# Mutating a nanobody against a DUF177 protein

Our target was a DUF177 domain-containing protein from Nitratifractor sp.: MTVGFSKVKHTPTELNFSKGAVSIIGTLVKEGRDCAKMLSTFKADVDVICSRCGKEYLKHVEYPLELILSDGRYNNSDEIDVIEFFDGKIDITYISESEIASIQEDYNFCEDCALTEEVLEVEL

We started from this nanobody, numbered sequentially along its chain: QVQLQESGGGLVQAGGSLRLSCAVSGIIFSRFVMYWYRQAPGKQRELVAIIGRLGSTYYADSAKGRFTISRDNTKNTVYLQMDNLKPEDTAVYYCNAMNKFGNYWGQGTQVTVSS

A model of the two together, with the target as the first chain:
Amino acid sequence: MTVGFSKVKHTPTELNFSKGAVSIIGTLVKEGRDCAKMLSTFKADVDVICSRCGKEYLKHVEYPLELILSDGRYNNSDEIDVIEFFDGKIDITYISESEIASIQEDYNFCEDCALTEEVLEVEL
Amino acid sequence: QVQLQESGGGLVQAGGSLRLSCAVSGIIFSRFVMYWYRQAPGKQRELVAIIGRLGSTYYADSAKGRFTISRDNTKNTVYLQMDNLKPEDTAVYYCNAMNKFGNYWGQGTQVTVSS
Repeated sequence: MTVGFSKVKHTPTELNFSKGAVSIIGTLVKEGRDCAKMLSTFKADVDVICSRCGKEYLKHVEYPLELILSDGRYNNSDEIDVIEFFDGKIDITYISESEIASIQEDYNFCEDCALTEEVLEVEL
Repeated sequence: QVQLQESGGGLVQAGGSLRLSCAVSGIIFSRFVMYWYRQAPGKQRELVAIIGRLGSTYYADSAKGRFTISRDNTKNTVYLQMDNLKPEDTAVYYCNAMNKFGNYWGQGTQVTVSS
């Protein structure tokens, strides 16, 4: 699913993406000529591997996903939640896949391992 | 320890205004999306407003045009300005801070709107 930058308005535009157990629901708002701000809720069931025992399990996540989406190169180096697109389109499927990959790369602990010791979550 | 502490609730007549505040400590406030929820007696908790880290806002239909959410990252505080209050706005109002890594709730503040 893609959304053209030209279709994003300076007032909130609804965003409703769903693919299997993955959803991104929220708004896009155009900022300046070349950017959109996404304020959304990311919800997914993600196949992960326990970092302690190696068991495969399904992790449910639900949290806000807020991004700057740039039509072309983004020149403000102070922002870390920026995704650049170079074909005039916001690729929502790519965003969802990137977020799933990030979850799979984090420390994940299955129910059994979480019960036997304290789970550490590192804040970046 | 993470603390979210709401204030500014109270009794007000219909048509009046209140400003709620939620002071936050123990987290890096600027990394969180902030929410206001409310719960009236015997009802499910409902979303009122959202403010993102980058300033984007969302309002539930019941709040649009009457309520304004804002944040001050230098004071680690989120606000809810409530204007033209109605008896239906009577509820406990809760502050919530959430990101990918954490989800924290305040204890709530009572807002009572008399007719």

However plausible they sound, the structures and binding effects here were all computed, not measured.

## CDR1 and CDR2

The first mutant had glutamate in place of Arg31 in CDR1 and glutamine in place of Thr57 in CDR2. Against the target, it was predicted to perform far worse than the parent sequence. Arg31 had made no steady contact, Thr57 had only brushed target Leu39, and the mutant could not be placed reliably. Such sparse contacts did not explain the loss.

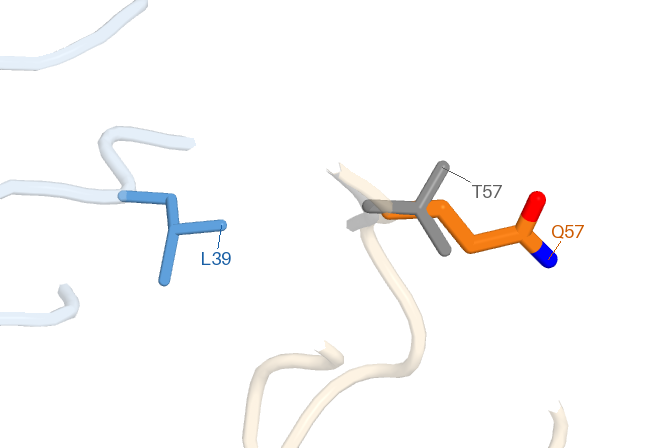
Glutamine in place of Thr57, overlaid on the parent pose near target Leu39, with the old side chain gray, the new one orange and the target blue. The close-ups each come from a single predicted structure, whose polar contacts are dashed; the text follows the consensus of the predictions, so the two can differ.

Next came histidine in place of Tyr35 in CDR1, with tryptophan in place of Ile50 in CDR2. The prediction marked this pair as strongly affinity-reducing. Tyr35 had grazed target Pro64, and Ile50 target Leu39. The bulky tryptophan may not have fitted, but we could not separate the two mutations.

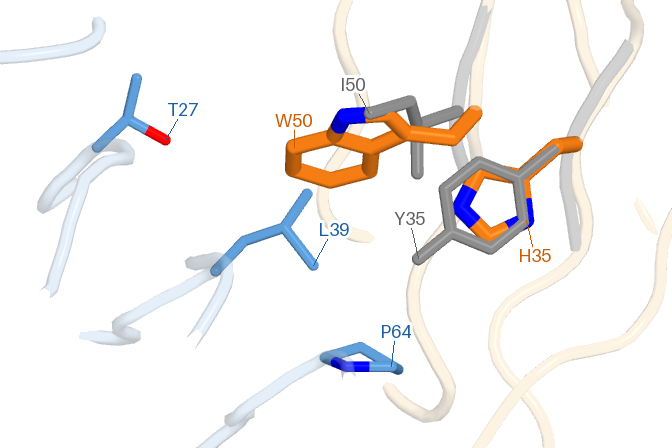
Histidine in place of Tyr35 and tryptophan in place of Ile50, overlaid near target Thr27, Leu39 and Pro64.

The sequence with glutamate in place of Gly52, in CDR2, was modelled to bind much more loosely. Glycine had lightly touched target Leu39 and Glu66. It has no side chain, so glutamate may have crowded that spot while bringing one negative charge toward another.

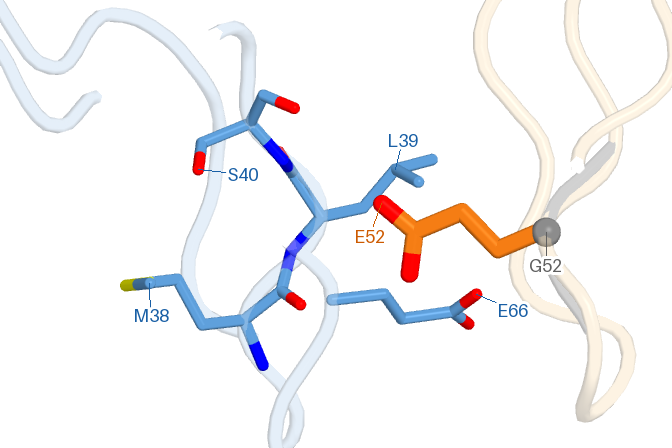
Glutamate in place of Gly52, overlaid near target Leu39 and Glu66.

What about aspartate in place of Gly52, with phenylalanine in place of Ser56? Our model estimated that they sharply diminished binding. Little Ser56 had rested against target Leu39, and no dependable complex emerged with both CDR2 residues enlarged. Either could have been too big.

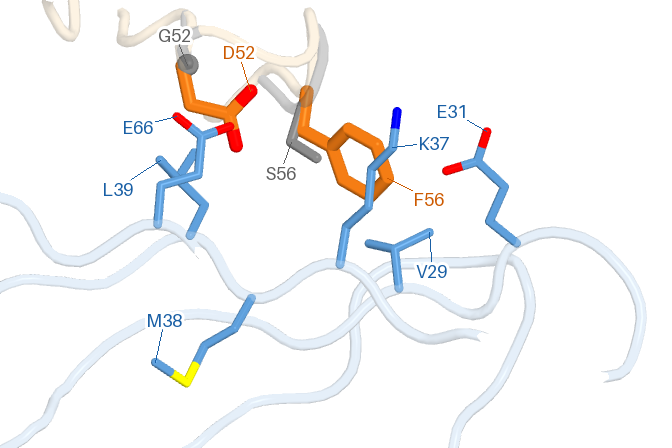
Aspartate in place of Gly52 and phenylalanine in place of Ser56, overlaid near target Lys37, Leu39 and Glu66.

Another mutant combined valine in place of Ile50 with leucine in place of Gly52. All told, its predicted binding was far weaker. Both original residues had bordered target Leu39. Neither mutation added charge, so crowding at 52 or lost bulk at 50 seemed likelier causes than electrostatic repulsion.

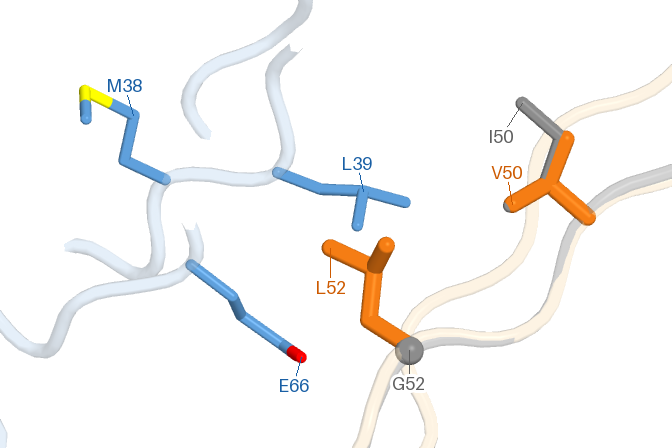
Valine in place of Ile50 and leucine in place of Gly52, overlaid near target Leu39 and Glu66.

With alanine in place of Val33, in CDR1, the nanobody was computed to perform much worse than the parent sequence. Valine had leaned on the ring of target Pro64. Trimming its two methyl groups probably removed useful hydrophobic packing.

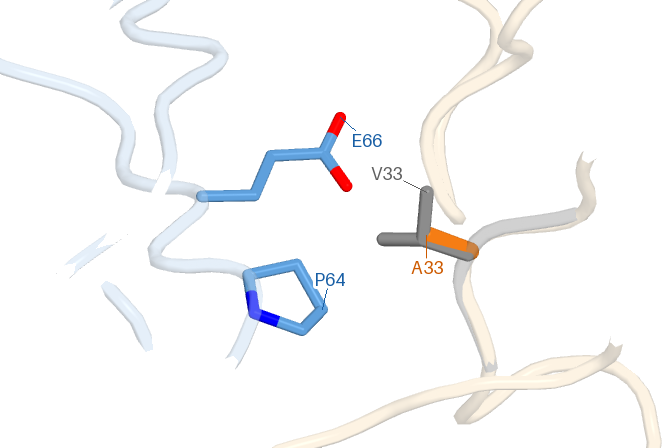
Alanine in place of Val33, overlaid near target Pro64 and Glu66.

## CDR3 and CDR1

In CDR3, leucine in place of Lys100 was predicted to be strongly affinity-reducing. The lysine had lain against target Tyr63 and reached a target helix, forming a salt bridge with Glu99 and a hydrogen bond with Ser102. Leucine offers hydrocarbon for packing but can make neither polar interaction, which likely explained the loss.

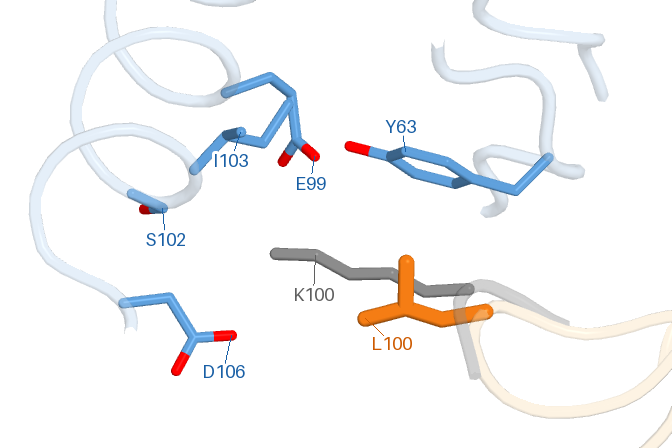
Leucine in place of Lys100, with target Tyr63, Glu99 and Ser102.

The sequence containing proline in place of Phe32, in CDR1, was expected to bind far more loosely. Phe32 had no lasting contact with the target, so the cause may have been indirect. Proline restricts the backbone and could have distorted the loop carrying the nanobody's Val33.

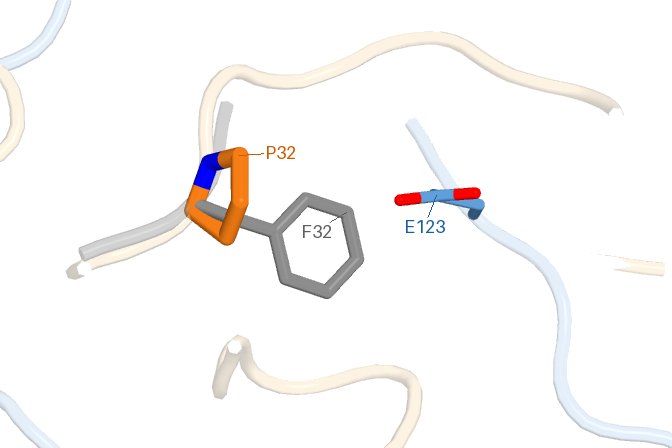
Proline in place of Phe32, overlaid near target Glu123.

Then came glutamate in place of Tyr35 and, in CDR3, histidine in place of Met98. We estimated that binding fell steeply. Methionine had nestled against target Tyr63 and Pro64, with Tyr35 skimming the same proline. More polar side chains may have suited those rings poorly, though neither mutation was tested alone.

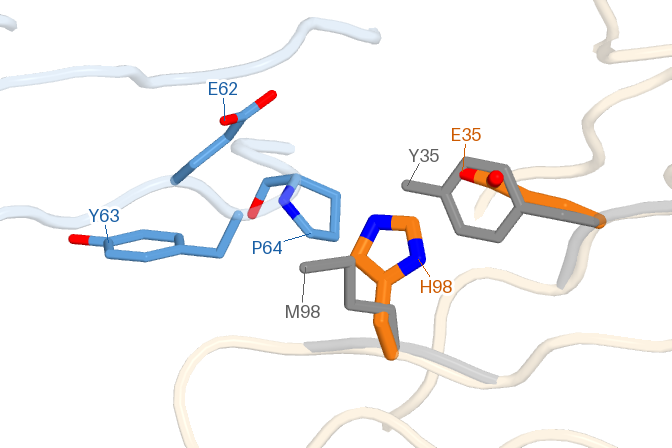
Glutamate in place of Tyr35 and histidine in place of Met98, overlaid near target Glu62, Tyr63 and Pro64.

## CDR2 and CDR3

The next mutant had leucine in place of Arg53, in CDR2. Overall, it was predicted to bind more strongly, and it became the parent sequence. Arginine had formed salt bridges with target Glu66 and Asp81, packed against Glu66 and hydrogen-bonded to that residue's backbone. Leucine gave all that up, keeping only the hydrogen bond from its own backbone to Glu66, while neighbouring Leu54 gained packing on target Ile80. Salt bridges must repay the cost of stripping water from their charges, so hydrophobic contact may have been the better bargain here.

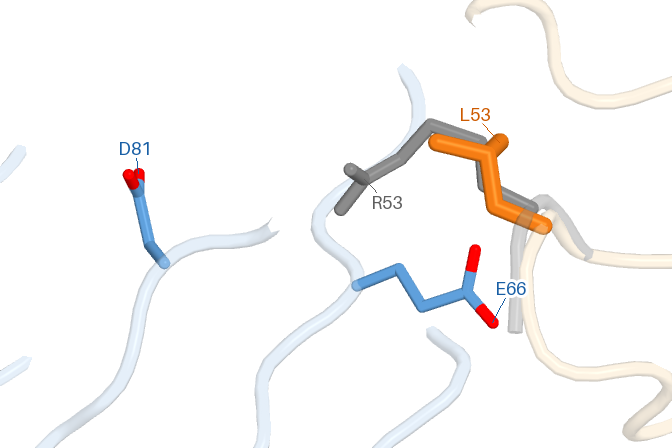
Leucine in place of Arg53, with target Glu66 and Asp81.

On that background, tyrosine in place of Met98 performed far worse than the parent sequence in the prediction. Methionine had fitted against target Tyr63 and Pro64, whereas the mutant had no convincing placement. Like histidine earlier, tyrosine put a rigid ring where a flexible chain may have been needed.

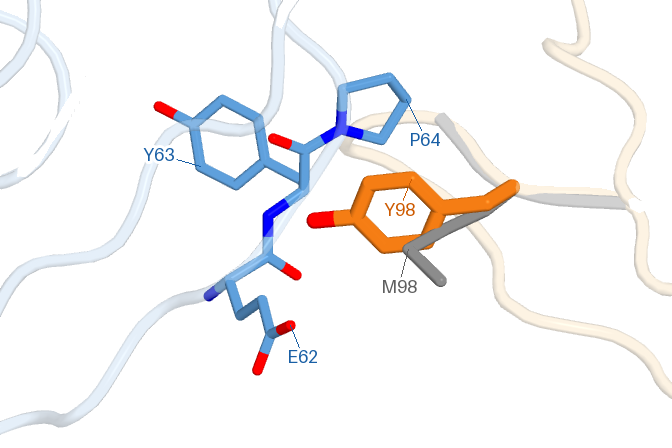
Tyrosine in place of Met98, overlaid near target Tyr63 and Pro64.

For arginine in place of Ser56 with phenylalanine in place of Asn99, the computed verdict was strongly affinity-reducing. Ser56 had sat against target Leu39, and Asn99, in CDR3, had skirted target Tyr63, Pro64 and Glu123. Both replacements were much larger, and either might have held the surfaces apart.

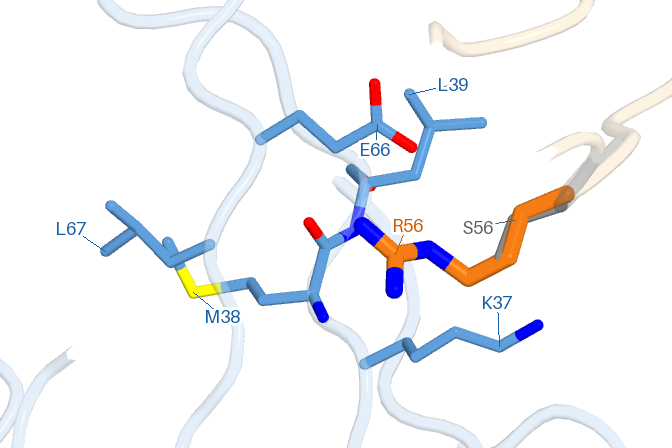
Arginine in place of Ser56, overlaid near target Lys37, Leu39 and Glu66.

The sequence with asparagine in place of Gly52 was predicted to bind much less tightly. This was a lone, uncharged mutation beside target Leu39 and Glu66. It suggested a shortage of room, or a backbone shape that glycine adopts most easily.

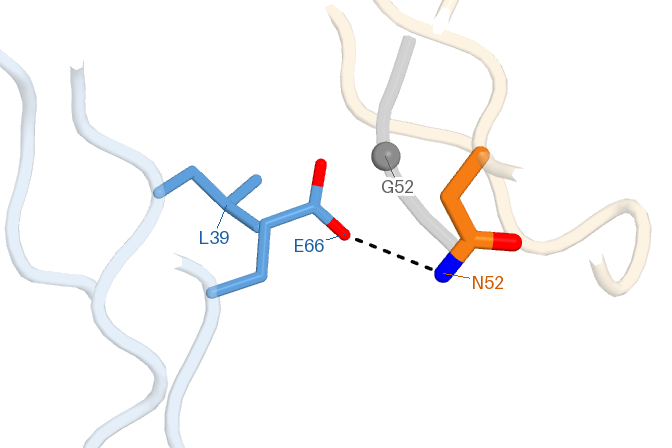
Asparagine in place of Gly52, with target Leu39 and Glu66.

And threonine in place of Ser56? Our model estimated that it boosted binding, so it joined Leu53 in the parent sequence. Threonine packed against target Leu39 just as serine had, so no new partner explained the gain. Its extra methyl group may have made the fit snugger without the bulk of phenylalanine or arginine.

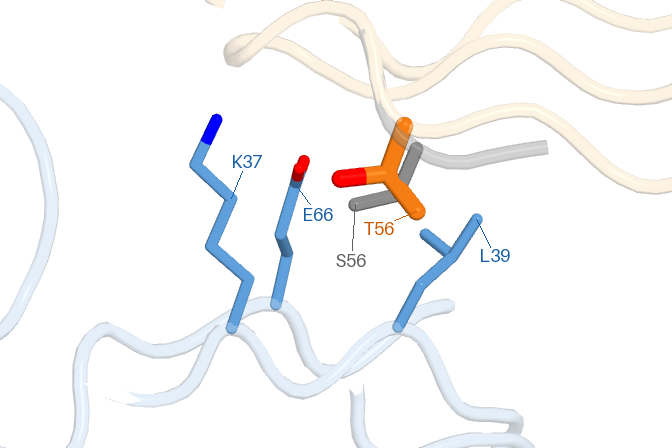
Threonine in place of Ser56, with target Lys37, Leu39 and Glu66.

A CDR3 mutant then paired threonine in place of Asn99 with tyrosine in place of Phe101. All told, modelled binding was stronger, and both were carried forward. Position 99 still only grazed target Tyr63 and Pro64. Phe101 had brushed target Asp106 and Glu123, while tyrosine, which adds a hydroxyl, made a hydrogen bond to Asp106.

Elsewhere, the nanobody's Val33 and Ile50 settled onto target Leu39, its Tyr35 gained a hydrogen bond to target Thr41, and its Leu54 lost a backbone hydrogen bond to target Lys37. The bond from Tyr101 was a tempting explanation, but neither mutation could be credited alone.

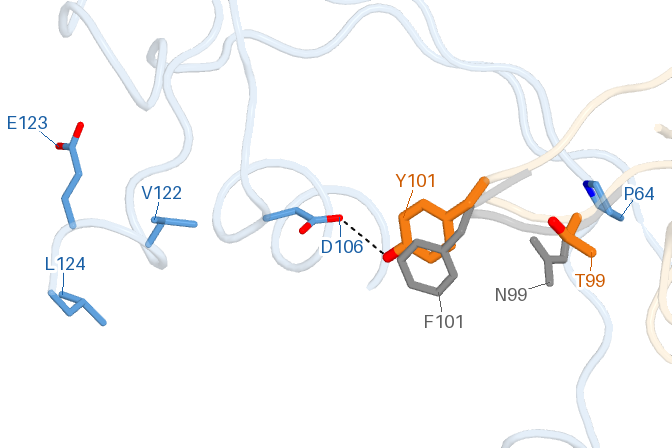
Threonine in place of Asn99 and tyrosine in place of Phe101, with target Pro64, Asp106 and Glu123.

## Around the target's Leu39

Back in CDR1, leucine in place of Val33 was predicted to perform far worse than the parent sequence. Valine had by then been touching both Leu39 and Pro64 on the target. Since smaller alanine had also fared badly, the site seemed to select for size and shape as well as hydrophobicity.

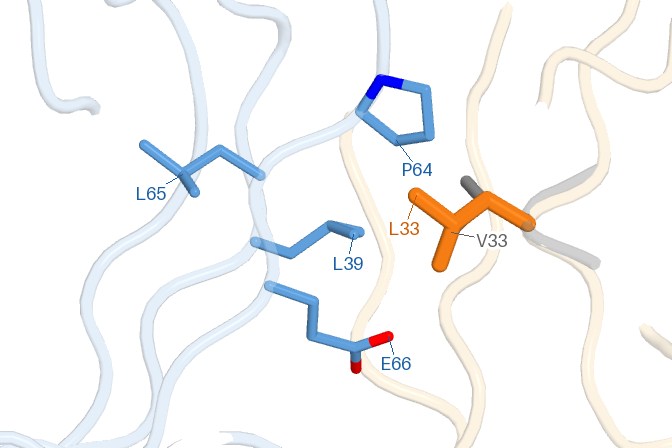
Leucine in place of Val33, overlaid near target Leu39 and Pro64.

In CDR2, threonine in place of Ile50 was computed to be strongly affinity-reducing. Isoleucine had pressed against target Leu39, and the mutant's position on the target was uncertain. Threonine is similarly branched but shorter and polar, so it probably covered that leucine poorly.

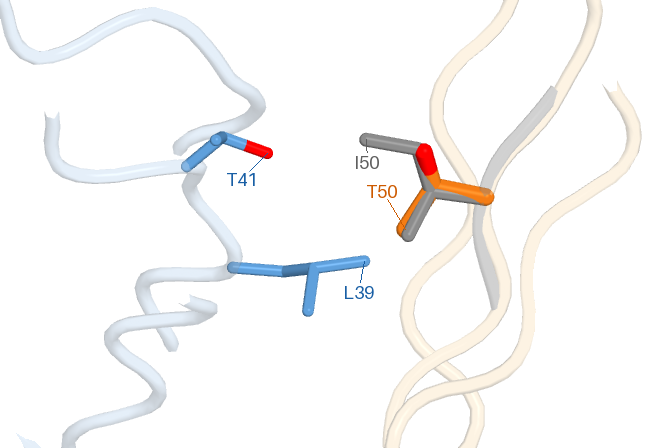
Threonine in place of Ile50, overlaid near target Leu39 and Thr41.

The sequence containing phenylalanine in place of Gly52 was modelled to bind far more loosely. Glycine had still lain just beside target Leu39 and Glu66. Acidic, polar, aliphatic and aromatic replacements had all lost, alone or in pairs, pointing to a need for glycine itself.

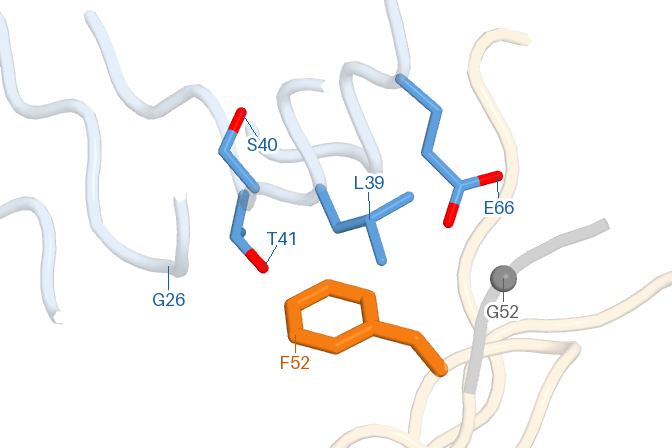
Phenylalanine in place of Gly52, with target Leu39, Thr41 and Glu66.

## The whole interface

The best design carried leucine in place of Arg53, threonine in place of both Ser56 and Asn99, and tyrosine in place of Phe101. It was predicted to bind far better than the starting nanobody, with a confidently modelled interface.

Here is its sequence: QVQLQESGGGLVQAGGSLRLSCAVSGIIFSRFVMYWYRQAPGKQRELVAIIGLLGTTYYADSAKGRFTISRDNTKNTVYLQMDNLKPEDTAVYYCNAMTKYGNYWGQGTQVTVSS

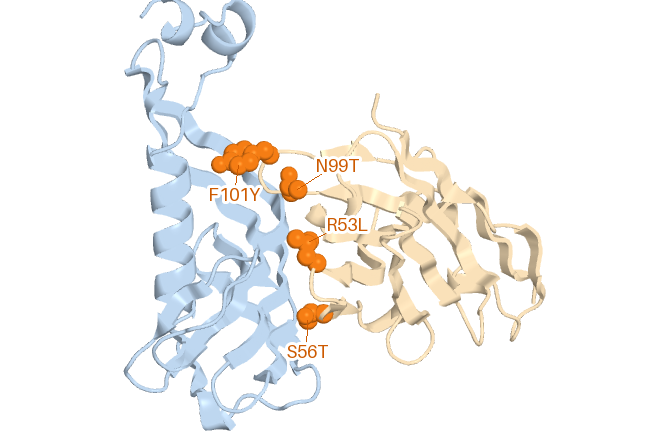
The final complex, with the target pale blue, the nanobody pale orange and the mutated side chains as orange spheres.

So what did this target want? The predictions favored closely fitted, mostly hydrophobic side chains over its strands. The nanobody's Val33, Ile50 and Thr56 covered target Leu39, and flexible Met98 lay on target Tyr63 and Pro64. Its Leu53 and Leu54 met target Ile80 while their backbones hydrogen-bonded to target Glu66.

Around that core, they favored matched polar groups: positive Lys100 for target Glu99 and Ser102, Tyr101 for target Asp106, and Tyr35 for target Thr41. The final model also paired the nanobody's Arg31 with target Glu79, and its Tyr58 and Lys64 with target Glu14, though no mutant isolated those contacts.

They argued against any side chain at nanobody position 52, resizing Val33, proline at 32, a small polar residue at 50, a ring at 98, leucine at 100 and, less certainly, large residues at 56. They favored keeping the charge at 100, yet preferred leucine to a salt-bridging arginine at 53.